Antibody Fv variants against an ATP-binding protein

The target is an ATP-binding protein: MEHTPAVVRDGRETRERTAPDPPPPLVLNYPAGDVVVISGLPGSGKSTLIRRAVPDGVGRIDSQTVRDRWDAGVAGRLLPYAAYRPLVRVAHYLGLLRALRTGRSLVVHDCGVLPWVRGWIAWSVRRGGRGMHLVVLDVPPGTALDGQAARGRTVSRYAFARHRRAVGRLLAAAADGRTRFPVTVLDRGAADRVRAVRFE

The starting Fv, numbered sequentially along each chain: VH: QVQLVQSGAEVKKPGSSVKVSCKASGYTFTQHALSWVRQAPGQGLEYLGYIQPNIDYANYNDKFKGRVTITADKSTSTAYMELSSLRSEDTAVYYCARNNINSIRNPFAVWGQGTMVTVSS VL: DVVMTQSPLSLPVTLGQPASISCRSSQSLEYSPGPNLLYWFQQRPGQSPRRLIYKASKRDSGVPDRFSGSGSGTDFTLKISRVEAEDVGVYYCMQSYQSPYTFGQGTKLEIK

Co-folded model of the target and the binder:
Amino acid sequence: MEHTPAVVRDGRETRERTAPDPPPPLVLNYPAGDVVVISGLPGSGKSTLIRRAVPDGVGRIDSQTVRDRWDAGVAGRLLPYAAYRPLVRVAHYLGLLRALRTGRSLVVHDCGVLPWVRGWIAWSVRRGGRGMHLVVLDVPPGTALDGQAARGRTVSRYAFARHRRAVGRLLAAAADGRTRFPVTVLDRGAADRVRAVRFE
Amino acid sequence: QVQLVQSGAEVKKPGSSVKVSCKASGYTFTQHALSWVRQAPGQGLEYLGYIQPNIDYANYNDKFKGRVTITADKSTSTAYMELSSLRSEDTAVYYCARNNINSIRNPFAVWGQGTMVTVSS
Amino acid sequence: DVVMTQSPLSLPVTLGQPASISCRSSQSLEYSPGPNLLYWFQQRPGQSPRRLIYKASKRDSGVPDRFSGSGSGTDFTLKISRVEAEDVGVYYCMQSYQSPYTFGQGTKLEIK
């Protein structure tokens, strides 16, 4: 299935006549102070969902933001990414650790890589009397690749394959009951309808 | 043990609607999606749609879009399937079935007993 | 929609002999990496369907080990190593890779 940014039908607005009401938007509700990890393949719509639905008062944790900062700084101007990648990882995890200690509601952008990190987050929040929740955007690999192309962003075939394997393992673990936290799986239609992620 | 118990058989006239219930027990209702599948007499299986009760999200087979409504009542752990504008070709046994997780990826691990819906004039 | 094609549609088998049912999909059912989203169901006469095999090759709890599934991509097979009288019924393959879920036409297994 191809994801395209615009769909034009017959050029007439038919919505005002006798069309049925659109289905109500979805709202994902979580206890205040809990942590939500959003996972899925690159191009699956994770960033779009986060931008659209997560309120400004909720902390957002994304390793790409840390990488972008280092890429723009002195290290990125002088060295290839592989040379400073361990430092980006350390900075990312320190930032996550600091955010977890605040007790704020958080949304963590995760491509499903490094299951020990998810276990560590779950352990950390549970010790603080908080919960962890996983939301997985479950789209076929072909659909996720189409989404990346539509946004003008590409990842290497190797990087995409690695993410595909990690997401597959995550979904398998969830299906077998081997996760230590609740899992919500969203298909494309459900994800597109999510308008708010609330922490109450 | 996981059980899905459906409402009893119904006889309906063309043009009317039917609402079949599926009461779930033996598991946390909100952690698993429930699907609906039908089987006309002597024929194969046909998927209608599913609901994720935790987020109150239903997805439908486009063939039935506009005629089928799938809902859930979390307080009674019961899912419902309503099919409107019934025709004689809608005569079938209607099944509910549960997935292993709250997703469509591992479907139909547990089935209800089926509900015969007969549409005749 | 993903089209699922079963072969044969009718399968008379002698008691105690092996049986094999083929299922072909119109597109690959392999999801990242390894699992094929292909399932096998058995429907005995007068009963609800029962899942036998999930993810192409894994047996559900309580399913006898004479049932096995194999295949990947677009071609899948359900095998029964020694058919017993209780195996009479209709067998369906089904995919969950893409909505809507679709079933094969069914294979009616009968004892000769």

All structures and binding outcomes described here are computational predictions, and none has been measured.

The first step changes heavy Tyr57 to Leu, and predicted affinity is far lower. In the starting design, this CDR-H2 tyrosine lies against target Leu26, Asp187, Gly189, Ala190 and Arg193, and hydrogen bonds to Asp187 and the Ala190 backbone. Leucine has neither the broad ring nor the hydroxyl, which probably explains the loss, although the variant cannot be placed reliably on the target. The starting design remains the current lead.

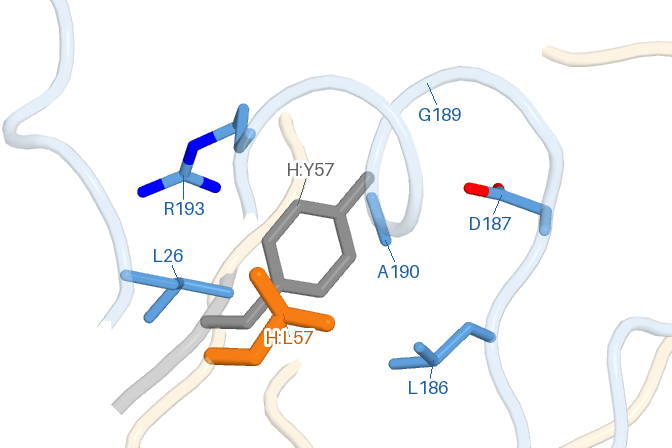
Heavy Tyr57 to Leu, with the old side chain gray, the new one orange and target residues, including Leu26, Asp187 and Arg193, blue. In every panel, a dashed line is a polar contact in that particular model; the discussion ignores those that don't recur across predictions.

Next, heavy Asn59 to Val and heavy Arg105 to Lys together leave predicted affinity about the same. Valine, like the asparagine, only grazes target Asp187. In CDR-H3, lysine gives up arginine's packing against target Asp138 but keeps the salt bridge, suggesting that the charge is what counts. Neither substitution is kept.

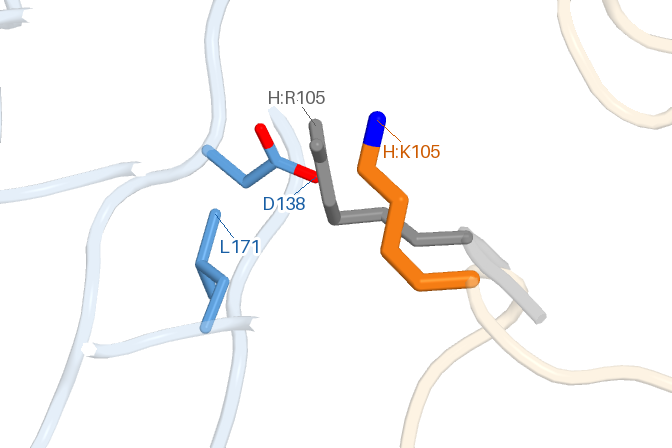
Heavy Arg105 to Lys beside target Asp138 and Leu171.

Heavy Arg105 to Pro, paired with light Ser32 to Gln, gives a far poorer predicted binder with no dependable pose. Proline cannot form the salt bridge to target Asp138 and may distort the loop. The serine that rests against target Arg164 is replaced too, however, so the loss cannot be assigned to proline alone.

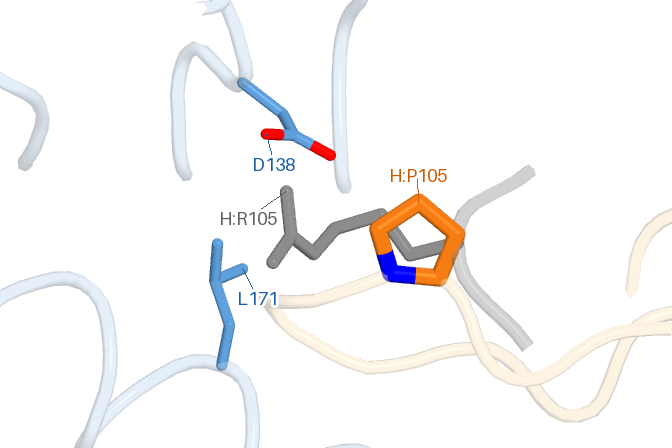
Heavy Arg105 to Pro, laid onto the earlier pose, with target Asp138 and Leu171.

With heavy Tyr57 to Lys, predicted affinity is much lower. A lysine could in principle pair with target Asp187, but no trustworthy arrangement emerges. A flexible, charged chain seems a poor replacement for a flat ring that covers the surface around target Gly189 and Ala190.

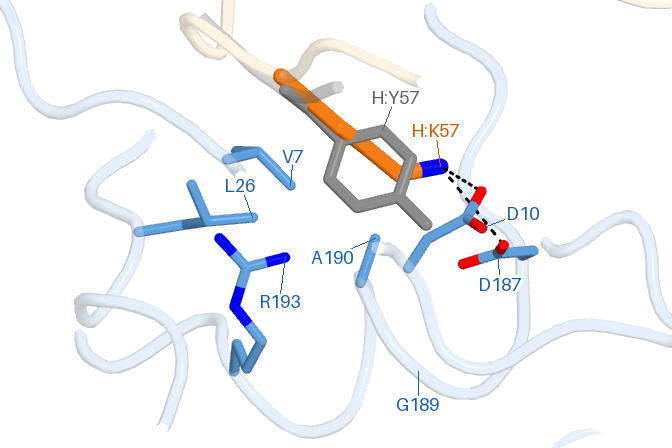
Heavy Tyr57 to Lys, with target residues including Leu26, Asp187, Ala190 and Arg193.

The next step combines heavy Gln52 to Phe with heavy Ser103 to Tyr, and the result is a far poorer predicted binder. Both original residues meet target Val185, the glutamine by a hydrogen bond to its backbone and the serine by packing. Phenylalanine cannot make that bond, and two added rings may crowd this strand, though the pose is too uncertain to confirm it.

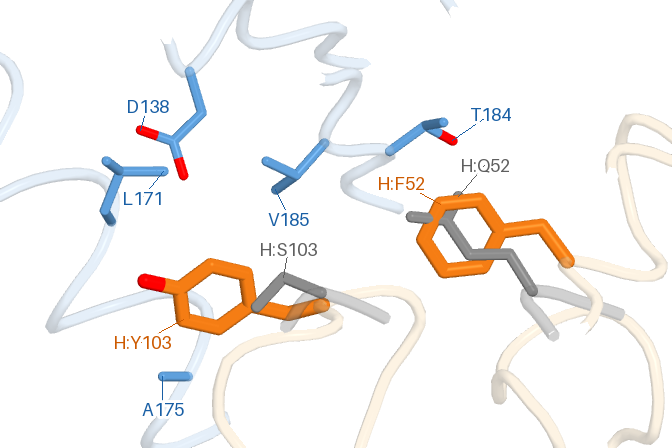
Heavy Ser103 to Tyr and heavy Gln52 to Phe, with target residues including Leu171, Thr184 and Val185.

When heavy Tyr50 to Phe, heavy Tyr57 to Val and heavy Ile101 to Leu are made together, predicted affinity is far lower. Both tyrosines donate or accept hydrogen bonds at target Asp187, which their replacements cannot do, and the side chain lying against target Ala174 and Ala175 changes shape. Lost bonding to the aspartate is a plausible cause, but the complex is unreliable and the three effects cannot be separated.

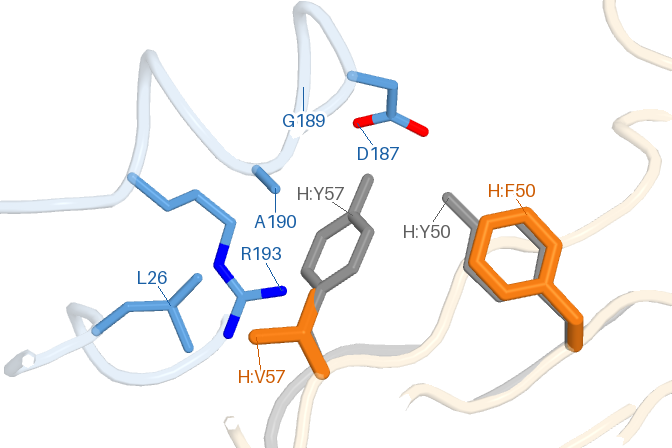
Heavy Tyr57 to Val and heavy Tyr50 to Phe, laid onto the earlier pose, with target Leu26, Asp187, Gly189, Ala190 and Arg193.

Light Leu37 to Tyr makes a better predicted binder. The leucine, in CDR-L1, has no consistent contact with the target, whereas the longer tyrosine just reaches Leu171 and Ala172 on a target helix. Elsewhere, light Tyr31 gains packing against target Gly168, while heavy Arg105 loses its packing against target Asp138. Because the new ring's own contact is so faint, part of the benefit may come from how it settles the loop. This variant becomes the current lead.

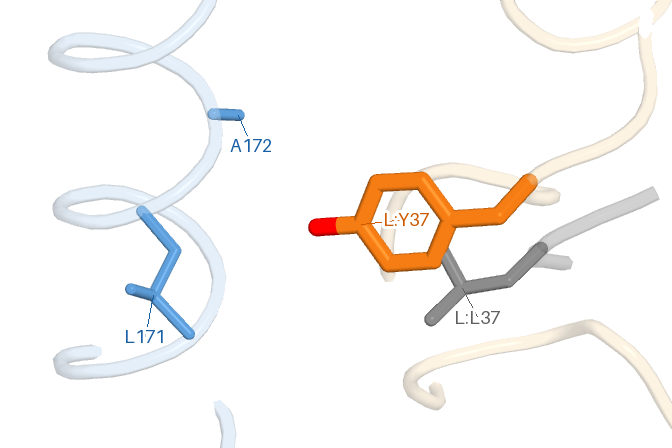
Light Leu37 to Tyr beside target Leu171 and Ala172.

On that background come heavy Ala58 to Glu, heavy Ser103 to Ile and light Pro33 to Trp, and predicted affinity is lower. The glutamate, like the alanine, only brushes target Arg193, and the isoleucine loses serine's contact with target Val185. The tryptophan trades proline's packing against target Arg165 for Arg157, and its backbone hydrogen bonds to target Arg164.

The whole pose shifts as well. Heavy His32, Ile101 and Asn102 gain contacts with target Ala175, Val185 and Asp138 respectively, but heavy Tyr57 loses its hydrogen bond to target Asp187 and light Tyr31 leaves target Gly168. The losses apparently outweigh the gains, and the current lead stands.

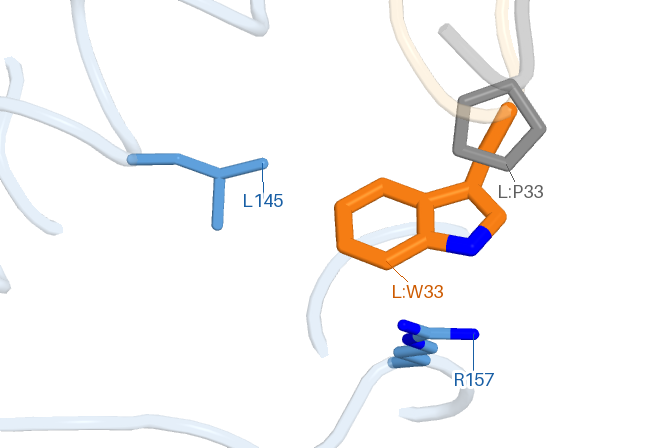
Light Pro33 to Trp, with the old binder laid onto the new pose, beside target Leu145 and Arg157.

Heavy Asp56 to Arg, light Tyr31 to Ser and light Ser32 to Arg together yield a much poorer predicted binder. In the current lead, heavy Asp56 hardly reaches target Leu26, light Tyr31 nestles among target Pro141, Arg164, Gly168 and Leu171, and the light Ser32 backbone bonds to target Arg164. Removing the ring probably empties that site, and an arginine beside target Arg164 may add repulsion. Without a credible pose, both explanations remain tentative.

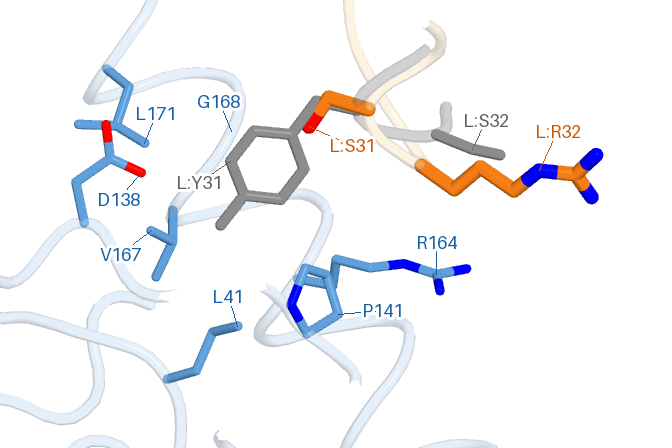
Light Tyr31 to Ser and light Ser32 to Arg, laid onto the earlier pose, with target residues including Pro141, Arg164, Gly168 and Leu171.

For heavy Tyr57 to Met, predicted affinity is far lower, and the Fv finds no convincing placement. Methionine is long and hydrophobic but cannot reproduce the hydrogen bonds to target Asp187 and Ala190. Taken with leucine and lysine, it suggests that neither hydrophobicity nor reach is enough here.

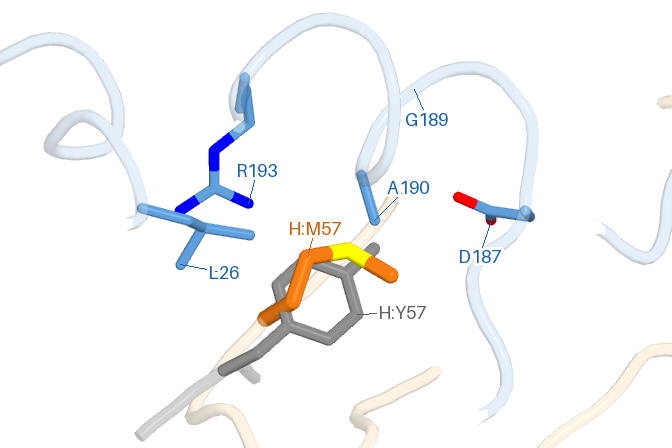
Heavy Tyr57 to Met among target Leu26, Asp187, Gly189, Ala190 and Arg193.

Pairing heavy Tyr50 to Lys with heavy Tyr57 to Phe produces a far poorer predicted binder, again with an uncertain pose. Phenylalanine keeps the ring, but both hydroxyls directed at target Asp187 are gone, and the lysine's charge does not rescue the pair. This fits a need for those hydrogen bonds, without showing how phenylalanine would fare alone.

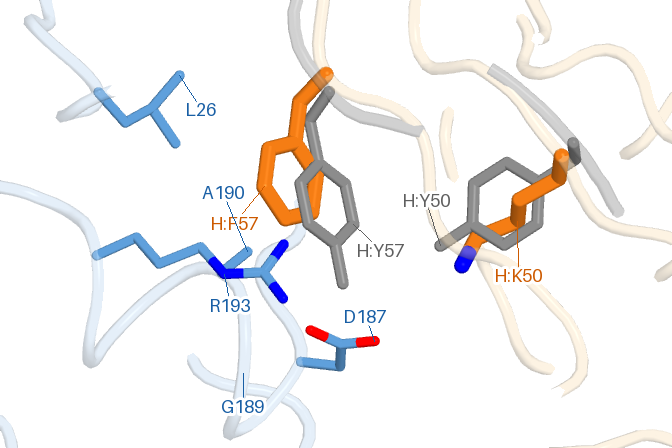
Heavy Tyr57 to Phe and heavy Tyr50 to Lys, with target residues including Asp187 and Ala190.

In CDR-L2, light Lys55 to Ile leaves predicted affinity lower. The lysine forms a salt bridge with target Asp176, although it also sits near the positive charge of target Arg178. Isoleucine removes both interactions and only skims the aspartate, so the bridge appears to be worth more than the repulsion costs. The lysine stays.

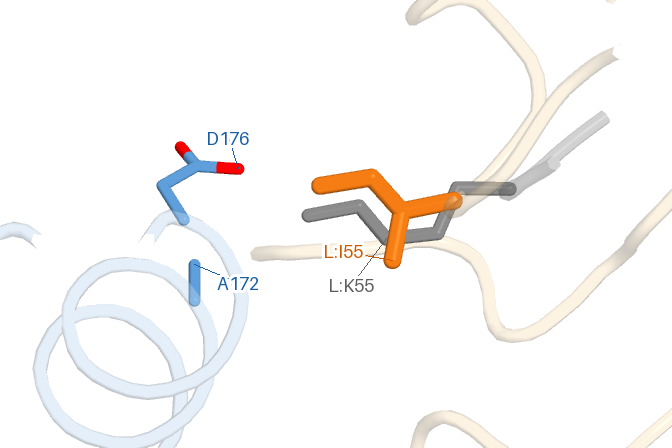
Light Lys55 to Ile beside target Ala172 and Asp176.

With light Ser32 to Trp and light Tyr101 to Leu, predicted affinity is higher. Where serine offers a backbone hydrogen bond to target Arg164, tryptophan lies against both Arg164 and Arg165, and the backbone of light Glu30 now bonds to target Arg164. A broad, electron-rich indole suits arginine side chains well. Light position 101, in CDR-L3, has no lasting target contact before or after, so the visible gains centre on the tryptophan, though its effect is not isolated. Both substitutions enter the current lead.

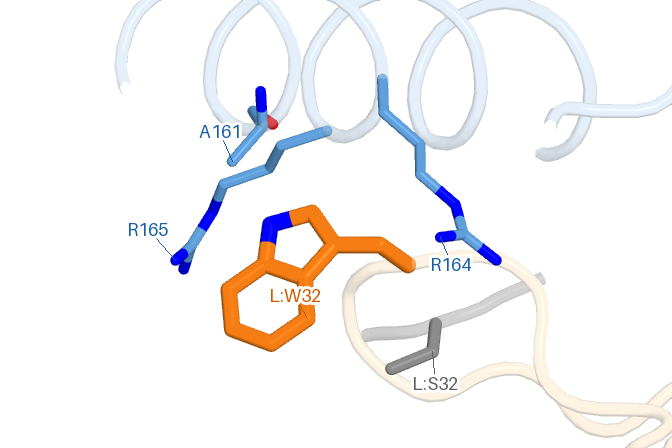
Light Ser32 to Trp with target Ala161, Arg164 and Arg165.

Adding heavy Gln31 to Lys, light Pro35 to Leu and light Gln98 to Met gives a better predicted binder. Heavy position 31, in CDR-H1, makes no regular contact in either form. The leucine reaches target Gly168, where the lack of a side chain leaves room against the helix, and the methionine settles onto target Pro140, which glutamine only grazed. Light Tyr31 also gains a backbone hydrogen bond to target Arg164, while heavy Ile101 loses target Ala174 and light Pro33 loses target Arg165. The new nonpolar packing plausibly tips the balance, and all three substitutions are carried forward.

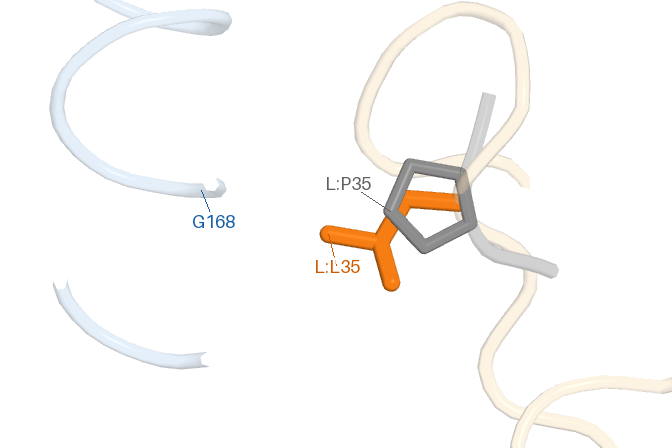
Light Pro35 to Leu beside target Gly168.

Light Tyr31 to Asn, light Tyr37 to Lys and light Met98 to Gly together make a far poorer predicted binder. Asparagine keeps only a faint touch on target Pro141 and Arg164, lysine loses the marginal contact with target Leu171, and glycine has no side chain to lay on target Pro140. The pose moves, bringing heavy Arg105 against target Leu171 and breaking the bond from light Glu30 to target Arg164. The combined loss of light-chain packing is the likely cause, and none of these substitutions is kept.

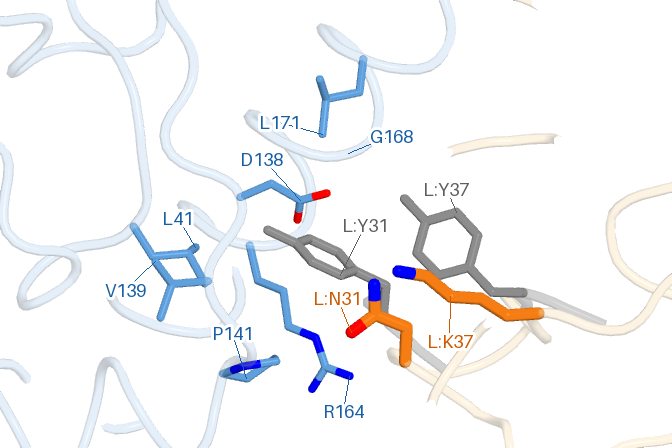
Light Tyr31 to Asn and light Tyr37 to Lys, with target residues including Pro141, Arg164, Gly168 and Leu171.

The best design of the series carries heavy Gln31 to Lys and, on the light chain, Ser32 to Trp, Pro35 to Leu, Leu37 to Tyr, Gln98 to Met and Tyr101 to Leu. Its predicted affinity is far higher than that of the start, and its interface is modelled with confidence.

Its sequence is: VH: QVQLVQSGAEVKKPGSSVKVSCKASGYTFTKHALSWVRQAPGQGLEYLGYIQPNIDYANYNDKFKGRVTITADKSTSTAYMELSSLRSEDTAVYYCARNNINSIRNPFAVWGQGTMVTVSS VL: DVVMTQSPLSLPVTLGQPASISCRSSQSLEYWPGLNYLYWFQQRPGQSPRRLIYKASKRDSGVPDRFSGSGSGTDFTLKISRVEAEDVGVYYCMQSYMSPLTFGQGTKLEIK

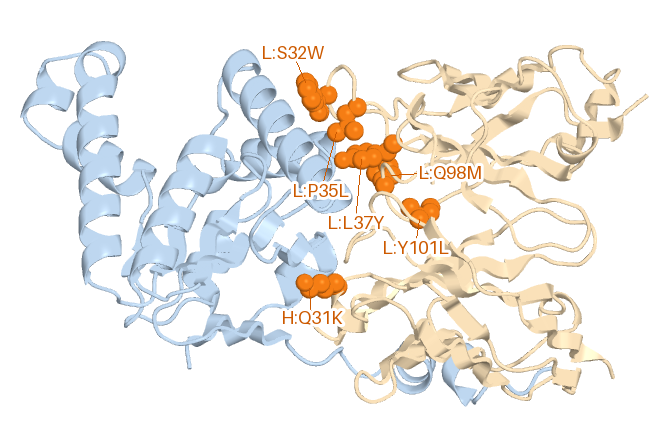
The whole final complex, with the target pale blue, the binder pale orange and side chains that differ from the start as orange spheres.

On the heavy chain, the predictions favor tyrosine at position 57, where a ring covers the patch around target Gly189 and a hydroxyl can bond to target Asp187 and Ala190. Heavy Tyr50 and Asn59 also bond to that aspartate, though the asparagine seems replaceable. Polar heavy Gln52 and small heavy Ser103 suit the strand at target Val185, and heavy Ile101 covers target Ala175. Positive charges are favored opposite two other target aspartates: arginine or lysine at heavy 105 for Asp138, and lysine at light 55 for Asp176.

On the light chain, the predictions favor aromatic and nonpolar surface. That means Tyr31, Trp32, Leu35 and Tyr37 along the target helix from Arg164 to Leu171, and light Tyr97 and Met98 against target Pro141 and Pro140. They argue most clearly against a non-aromatic replacement for heavy Tyr57 and against losing the charge at light 55. Less certainly, since these substitutions come only in combinations, they also disfavor bulky residues at heavy 52 and 103, proline at heavy 105, and a small polar residue in place of light Tyr31.